# Fitting a nanobody to a PAS domain protein

How does a binder cover a surface where greasy side chains sit among charged groups and exposed backbone? It has to bury the former without stripping the latter of water and leaving them unpartnered. Such a site, built from helices, strands and loops, lies on a PAS domain-containing protein from Desulfovibrionaceae.

Target sequence: MEQTLVTPQILDAFHLMWDLHPGPVMLVRANREIVAVNTTGKELGIPAGAKCFSLAGRESVCKHCQANAALSEGKARRAGSYAESLGGFVDGYWTPLAGVPGLYLHYGNNISEYVRPELLVPTAD

Starting nanobody: EVQLVESGGGLVQPGGSLTLSCAASGSITRITIMAWYRQAPGKKRELVAGILGGGGANYMDSVKGRFTISRDNAKNSVYLQMNSLRAEDTAVYYCAAIRFGGDAYWSLKKYWGQGTLVTVSS

Folding the sequences together gives this model.
Amino acid sequence: MEQTLVTPQILDAFHLMWDLHPGPVMLVRANREIVAVNTTGKELGIPAGAKCFSLAGRESVCKHCQANAALSEGKARRAGSYAESLGGFVDGYWTPLAGVPGLYLHYGNNISEYVRPELLVPTAD
Amino acid sequence: EVQLVESGGGLVQPGGSLTLSCAASGSITRITIMAWYRQAPGKKRELVAGILGGGGANYMDSVKGRFTISRDNAKNSVYLQMNSLRAEDTAVYYCAAIRFGGDAYWSLKKYWGQGTLVTVSS
Repeated sequence: MEQTLVTPQILDAFHLMWDLHPGPVMLVRANREIVAVNTTGKELGIPAGAKCFSLAGRESVCKHCQANAALSEGKARRAGSYAESLGGFVDGYWTPLAGVPGLYLHYGNNISEYVRPELLVPTAD
Repeated sequence: EVQLVESGGGLVQPGGSLTLSCAASGSITRITIMAWYRQAPGKKRELVAGILGGGGANYMDSVKGRFTISRDNAKNSVYLQMNSLRAEDTAVYYCAAIRFGGDAYWSLKKYWGQGTLVTVSS
């Protein structure tokens, strides 16, 4: 038994709203399975069916992941962090789908040009 | 900086096989996706196949069952086995490597090889 049925209507709505978004956007289950990826994410090779944390090279849920909190509260969670590979700051989101338990959107925006300089920590290597 | 060196392209008859290879060097930590793209004359560059470090792979529909992507993490190399080649597979094939940031999954940098030409012709 699946926890949440992902209907064609949910998938169509996801692609309608997000395929033109310039960054990768994922539709993700509570167990971190990636159910759908927007056009940008597909072009980066992000596979549906994989666990989201495997994109970061991890074998388990990321330490600072906000997905469980977002799902249990029924409210979006937002967290910013410095991204070493980019040399910049990313504003990440975990956004539950209204009326669809166990599903959330996960995406982030590079906002480096808008943050205070002390948040931009250069790579020492 | 990441360097990608492709090899294995060439001329092959329809129905034939080729193996493309790509070796990554330089600052290769946190590269989590390696991939092959191709660009035929007059067309946009398109993803052919991608593979995670743990082995999860995805393919464009037209190559499923004919192409196999594989990865040797110890050699930092990715391979594309191309079987049952068709004229429409003719393209310049590019190796790509994608580095994701630590906890910020959407901070990524993509690196490209120089490309290797595959021509399928009788």

All structures and binding outcomes here are computed, and none has been measured. Numbering runs sequentially along each chain rather than by an antibody scheme. Every mutation is in the binder, and each variant is made from the running best, initially the starting nanobody.

## T32->I/L52->N

T32 in CDR1 touches target L55 and hydrogen-bonds to its backbone, while L52 in CDR2 rests on target P47. Does this variant gain or lose affinity?

Result: It loses a great deal of predicted affinity, and no reliable pose emerges. Losing the hydroxyl, the nonpolar leucine, or both could be responsible.

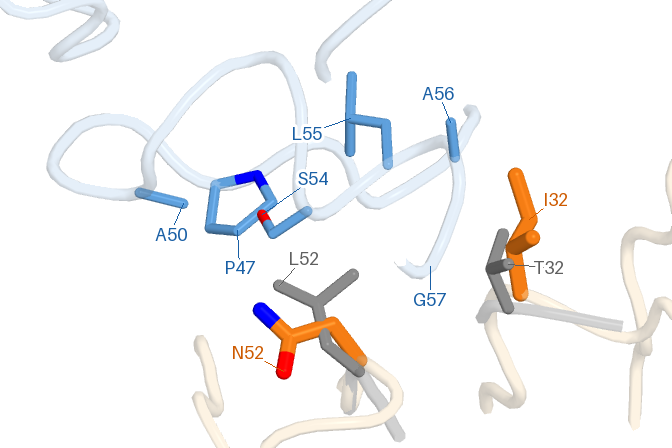
T32->I/L52->N overlaid on the earlier pose near target P47 and L55, with old side chains gray, new ones orange and target residues blue. Dashes in these pictures mark polar contacts in a single prediction; the text follows the consensus of the predictions, so the two can differ.

## A104->G

A104 in CDR3 sits against target A83. Is removing its methyl group affinity-enhancing, affinity-reducing or neutral?

Result: Neutral, as modelled. G104 keeps no steady contact, and binder S107 also leaves target A83, suggesting that this packing contributes little.

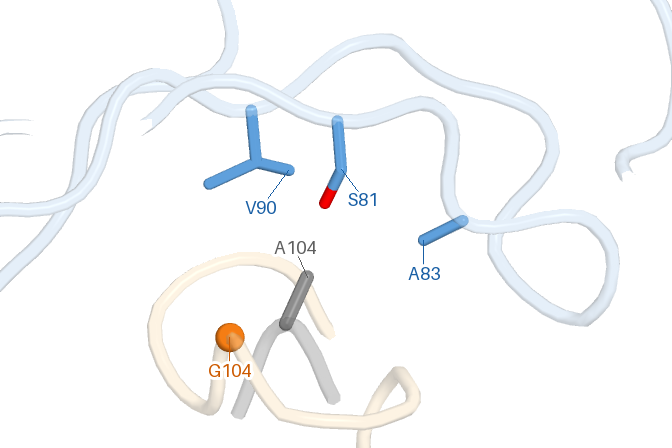
A104->G beside target S81, A83 and V90.

## Y105->Q

The ring of CDR3 residue Y105 lies against target C62 and H106. Does glutamine favour or disfavour complex formation?

Result: Neither; predicted formation is about the same. Q105 hydrogen-bonds to target S81, which may offset the lost ring packing.

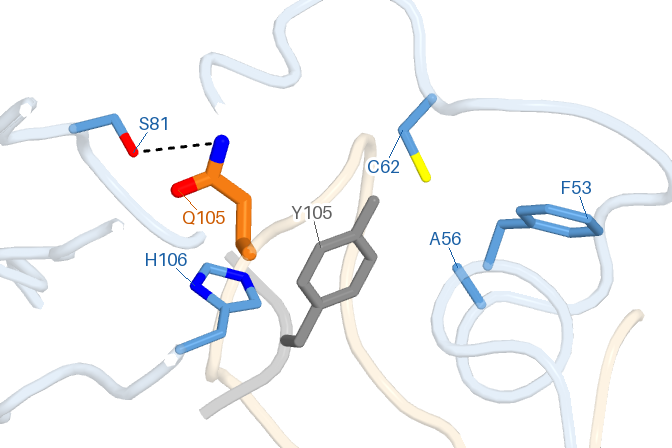
Y105->Q among target C62, S81 and H106.

## W106->K

W106 in CDR3 spans target P24, M26, H106, Y107 and G108. Does the lysine variant gain or lose affinity?

Result: It is predicted to lose affinity, and its placement is uncertain. A positive charge is probably costly to bury in this largely nonpolar patch.

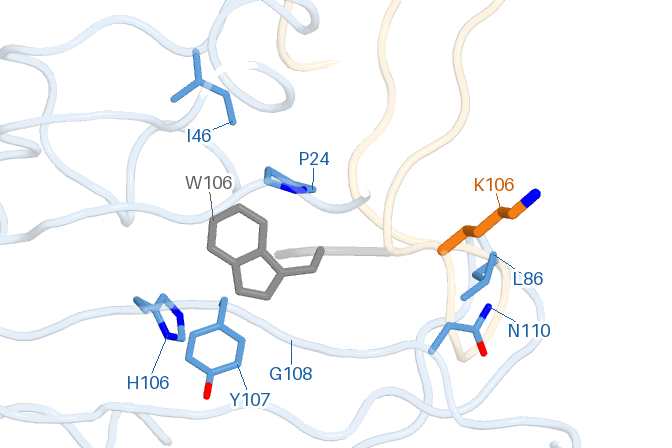
W106->K overlaid on the earlier pose near target P24, H106 and G108.

## F100->W

F100 in CDR3 presses on target I46 and L55. Does a larger aromatic ring enhance affinity, reduce it or leave it alone?

Result: The prediction is neutral. W100 contacts target L55 and A56, while binder S107 loses target A83. One nonpolar contact seems to stand in for another.

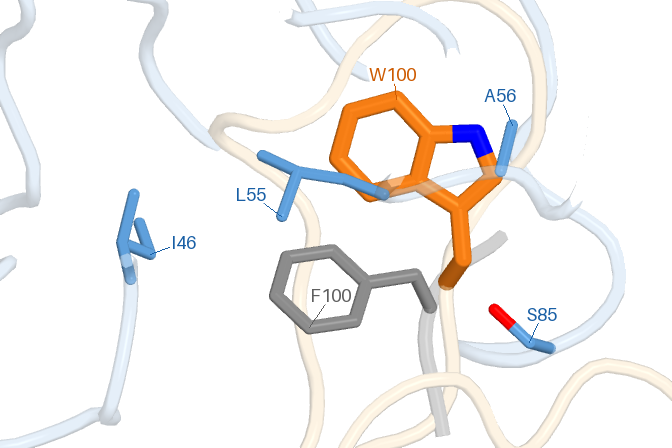
F100->W beside target I46, L55 and A56.

## K110->N

K110 in CDR3 only grazes target L44. Is complex formation favoured or disfavoured by asparagine?

Result: Disfavoured in the prediction, with no dependable pose. The faint original contact does not explain this loss.

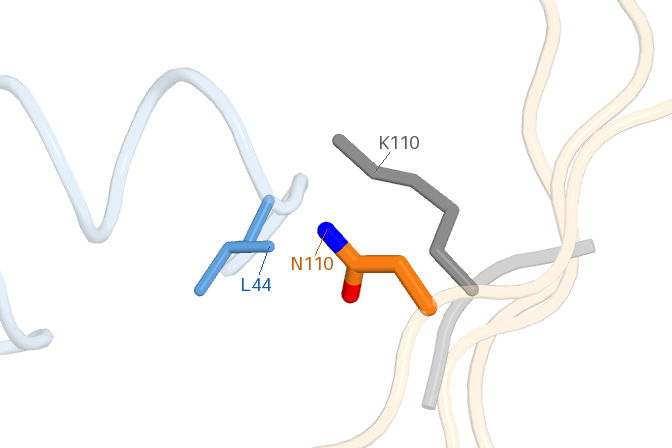
K110->N near target L44.

## L52->H/N58->D

In CDR2, L52 and N58 both lean on target P47. Does the double variant gain or lose affinity?

Result: Predicted affinity falls sharply, and the binder cannot be placed with confidence. More polar groups may suit the proline ring poorly, though neither mutation can be blamed alone.

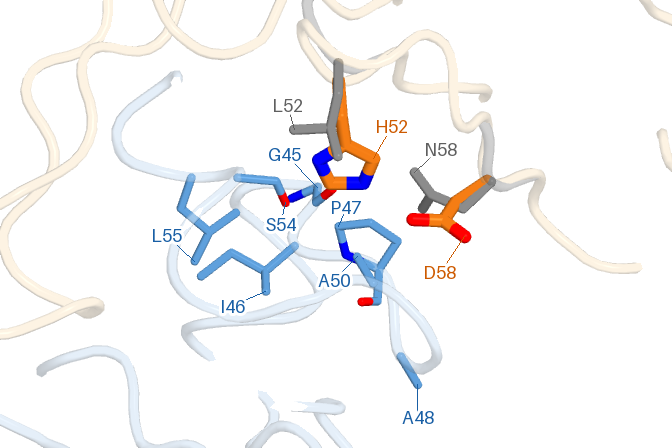
L52->H/N58->D overlaid on the earlier pose around target P47.

## W106->Y

Binder W106 covers target P24, M26 and the strand from H106 to G108. Is tyrosine affinity-enhancing, affinity-reducing or neutral?

Result: Neutral by computation. Y106 just brushes target V90 and G108, and binder S107 loses target A83. Tryptophan's broad contact appears dispensable.

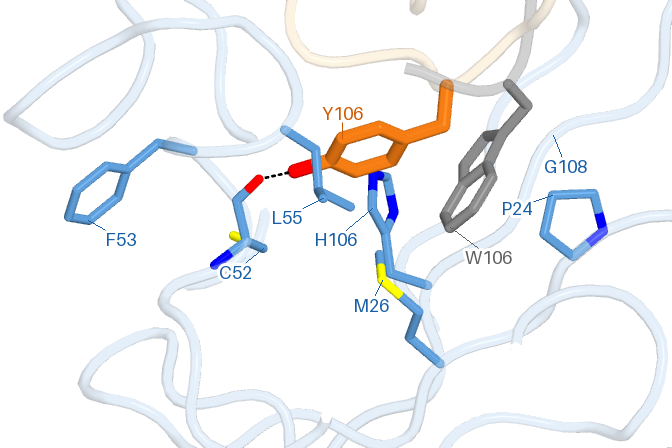
W106->Y near target P24, M26 and G108.

## N58->M/S107->L

Binder N58 touches target P47. S107 in CDR3 meets target A83 and L86, and its backbone hydrogen-bonds to target S85. Do these mutations favour or disfavour the complex?

Result: The complex is predicted to be strongly favoured, and this variant becomes the running best. M58 reaches target K42, G45 and P47, while L107 lies against target L86, G88 and N110. Added nonpolar burial is a likely cause, but this pair does not separate the contributions.

Elsewhere, binder R99, D103 and Y105 pick up target L86, C62 and M26, respectively. Binder W106 leaves target M26, and binder G101 loses its hydrogen bond to target S85.

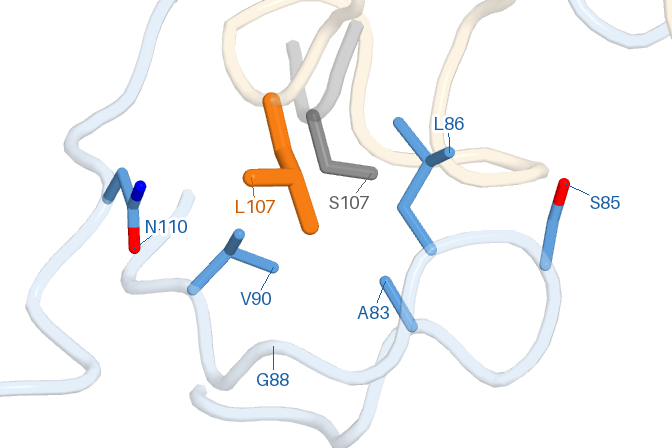
S107->L among target L86, G88 and N110.

## I33->E/F100->R

I33 in CDR1 covers target G45 and I46. Binder F100 touches target I46 and L55, with a backbone hydrogen bond to target S85. Is affinity gained or lost?

Result: Much of the predicted affinity is lost, leaving no trustworthy pose. Charges probably fit this greasy patch badly, although their separate effects are unknown.

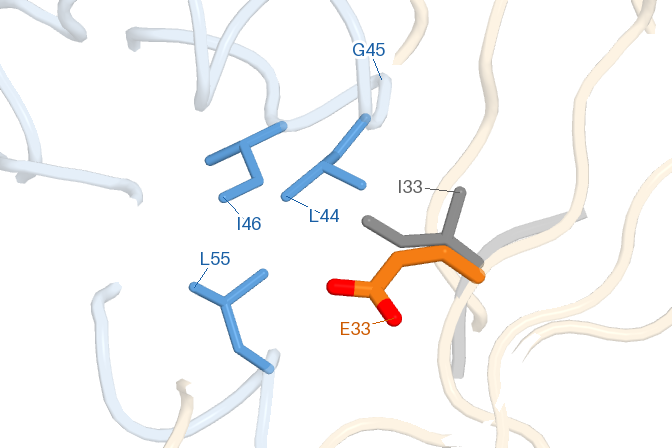
I33->E overlaid on the earlier pose near target G45, I46 and L55.

## M58->D/L108->W

Binder M58 lies along target K42, G45 and P47, and L108 in CDR3 meets target L44. Is this pair affinity-enhancing, affinity-reducing or neutral?

Result: Neutral in the model. D58 keeps only target P47, while W108 touches target G23, P24 and L44. Both mutations may be tolerated, or their effects may cancel.

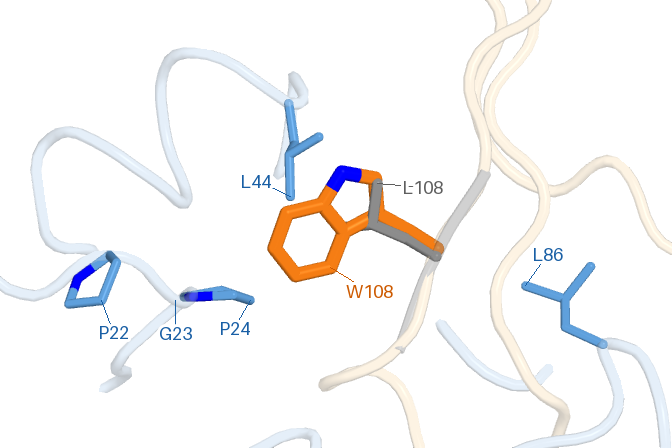
L108->W beside target G23, P24 and L44.

## M58->T

Does shortening binder M58, which contacts target K42, G45 and P47, favour or disfavour complex formation?

Result: Neither, according to the prediction. T58 retains target G45 and P47. Methionine thus seems unnecessary, which points indirectly to L107 as the main source of the earlier gain.

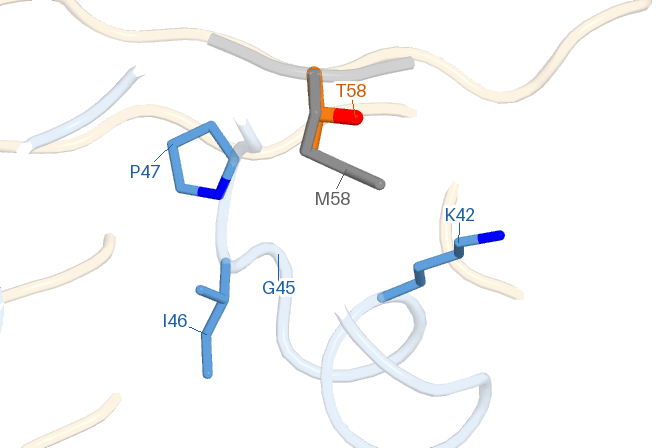
M58->T near target K42, G45 and P47.

## I33->G

Binder I33 sits on target G45 and I46. Does a variant without this side chain gain or lose affinity?

Result: It is expected to lose affinity heavily, and its pose is unresolved. The branched side chain probably supplies important packing, and glycine may also loosen CDR1.

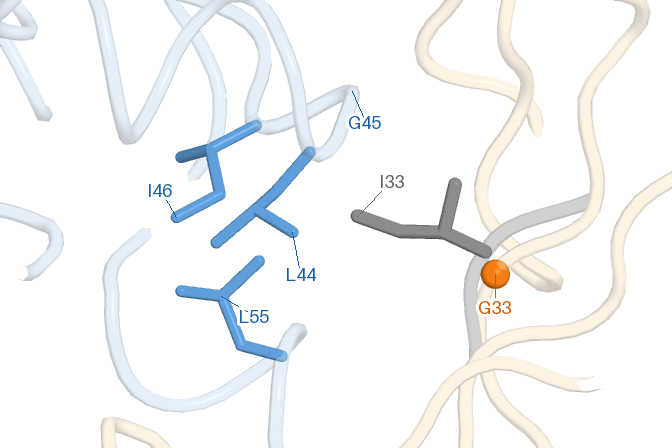
I33->G beside target G45 and I46.

## W106->M

Binder W106 now contacts target P24, V90, G92 and H106 through N109. Is methionine affinity-enhancing, affinity-reducing or neutral?

Result: Computed to be neutral. M106 touches target G23, G108 and N109, while binder D103 loses target C62 and its salt bridge to target R58. Neither the ring nor that bridge seems essential.

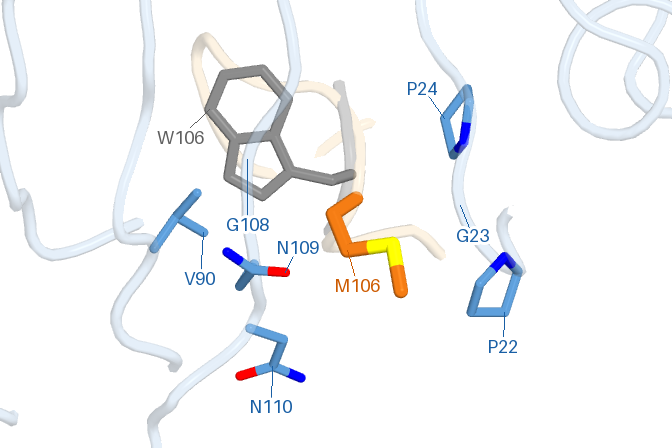
W106->M near target G23, G108 and N109.

## R99->E

R99 in CDR3 hydrogen-bonds to the backbone of target S85 and rests on target L86. Does reversing its charge favour or disfavour the complex?

Result: Predicted formation is favoured, and E99 joins the running best. It keeps target L86 but loses the hydrogen bond, so the contacts do not explain the gain.

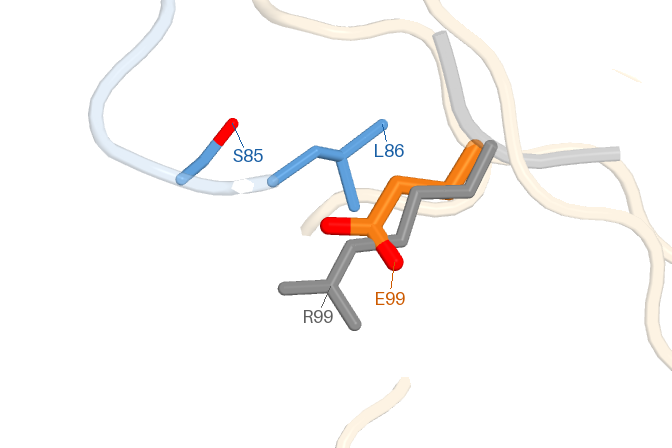
R99->E beside target S85 and L86.

## L108->A

Binder L108 leans on target L44. Does the alanine variant gain or lose affinity?

Result: Neither; modelled affinity is conserved. A108 still reaches target L44, as binder K110 now does, so a small side chain may suffice. Binder I33 gains target G45, while binder W106 and L107 lose target N109 and L86, respectively.

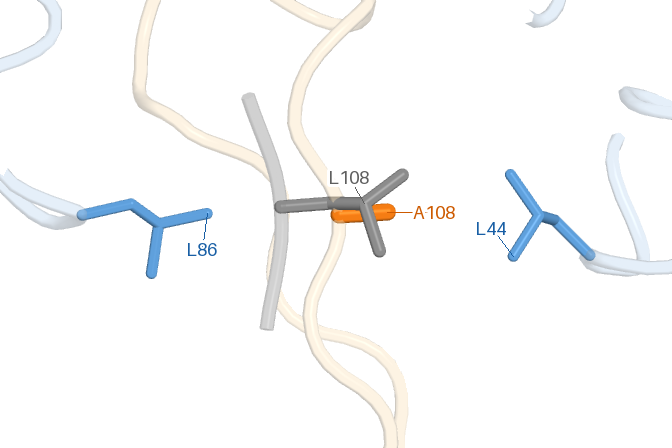
L108->A near target L44 and L86.

## W106->G

Binder W106 spreads over target P24, V90, G92 and H106 through N109. Is removing its side chain affinity-enhancing, affinity-reducing or neutral?

Result: Affinity-enhancing in the prediction, and G106 is carried forward. It only skims target P24, V90, G108 and N110. However, the backbone of binder D103 now hydrogen-bonds to target H106, and binder A104 pairs backbone to backbone with target G108. Glycine plausibly lets the loop settle against the strand.

Binder L52 also gains target L55, whereas D103 loses its salt bridge to target R58 and A104 leaves target V90.

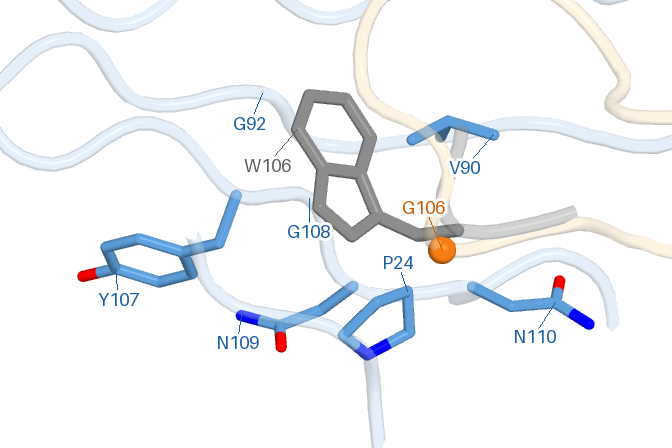
W106->G near target P24, V90 and G108.

## L107->F

Binder L107 nestles among target L86, G88, V90 and N110. Is complex formation favoured or disfavoured by phenylalanine?

Result: Disfavoured, as modelled. F107 loses target V90 while keeping the other contacts, and binder D103 regains its salt bridge to target R58. A flat ring probably fits here less well than branched leucine.

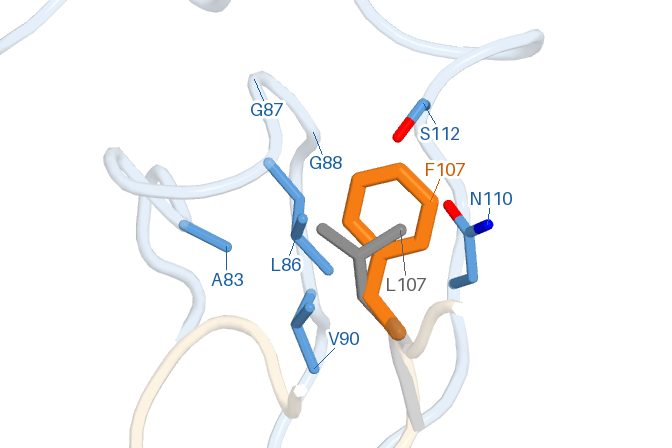
L107->F among target L86, G88, V90 and N110.

## What does this target want from a binder?

The overall best carries N58->M/R99->E/W106->G/S107->L. Its interface is confidently modelled, and its predicted binding is far better than that of the starting nanobody.

Final sequence: EVQLVESGGGLVQPGGSLTLSCAASGSITRITIMAWYRQAPGKKRELVAGILGGGGAMYMDSVKGRFTISRDNAKNSVYLQMNSLRAEDTAVYYCAAIEFGGDAYGLLKKYWGQGTLVTVSS

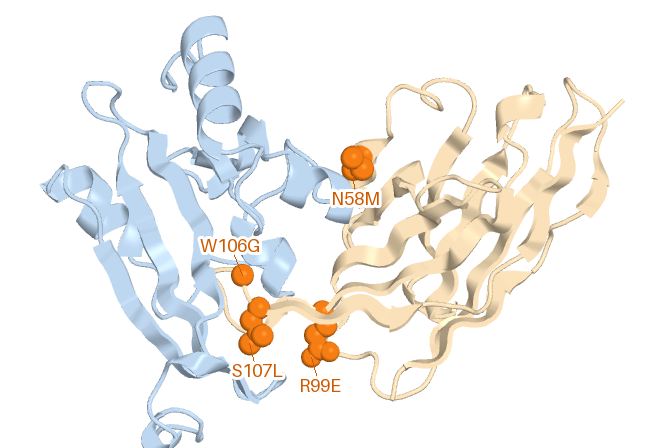
The whole final complex, with the target pale blue, the binder pale orange and side chains that differ from the start as orange spheres.

The predictions favour nonpolar cover for target G45, I46, P47 and L55, supplied by binder I33, L52 and an aromatic residue at 100, with T32 hydrogen-bonding alongside. The evidence is clearest for I33, since T32 and L52 change only in double variants.

In CDR3, they favour leucine at 107, glutamate over arginine at 99, lysine at 110, and glycine at 106, which appears to allow backbone hydrogen bonds to the target strand. Binder positions 58, 104, 105 and 108 tolerate the replacements seen in neutral variants.

They argue against glycine at binder position 33, charges at 33 and 100 together, lysine at 106, phenylalanine at 107 and probably polar residues at 52. On this surface, close fit seems to matter more than side-chain bulk.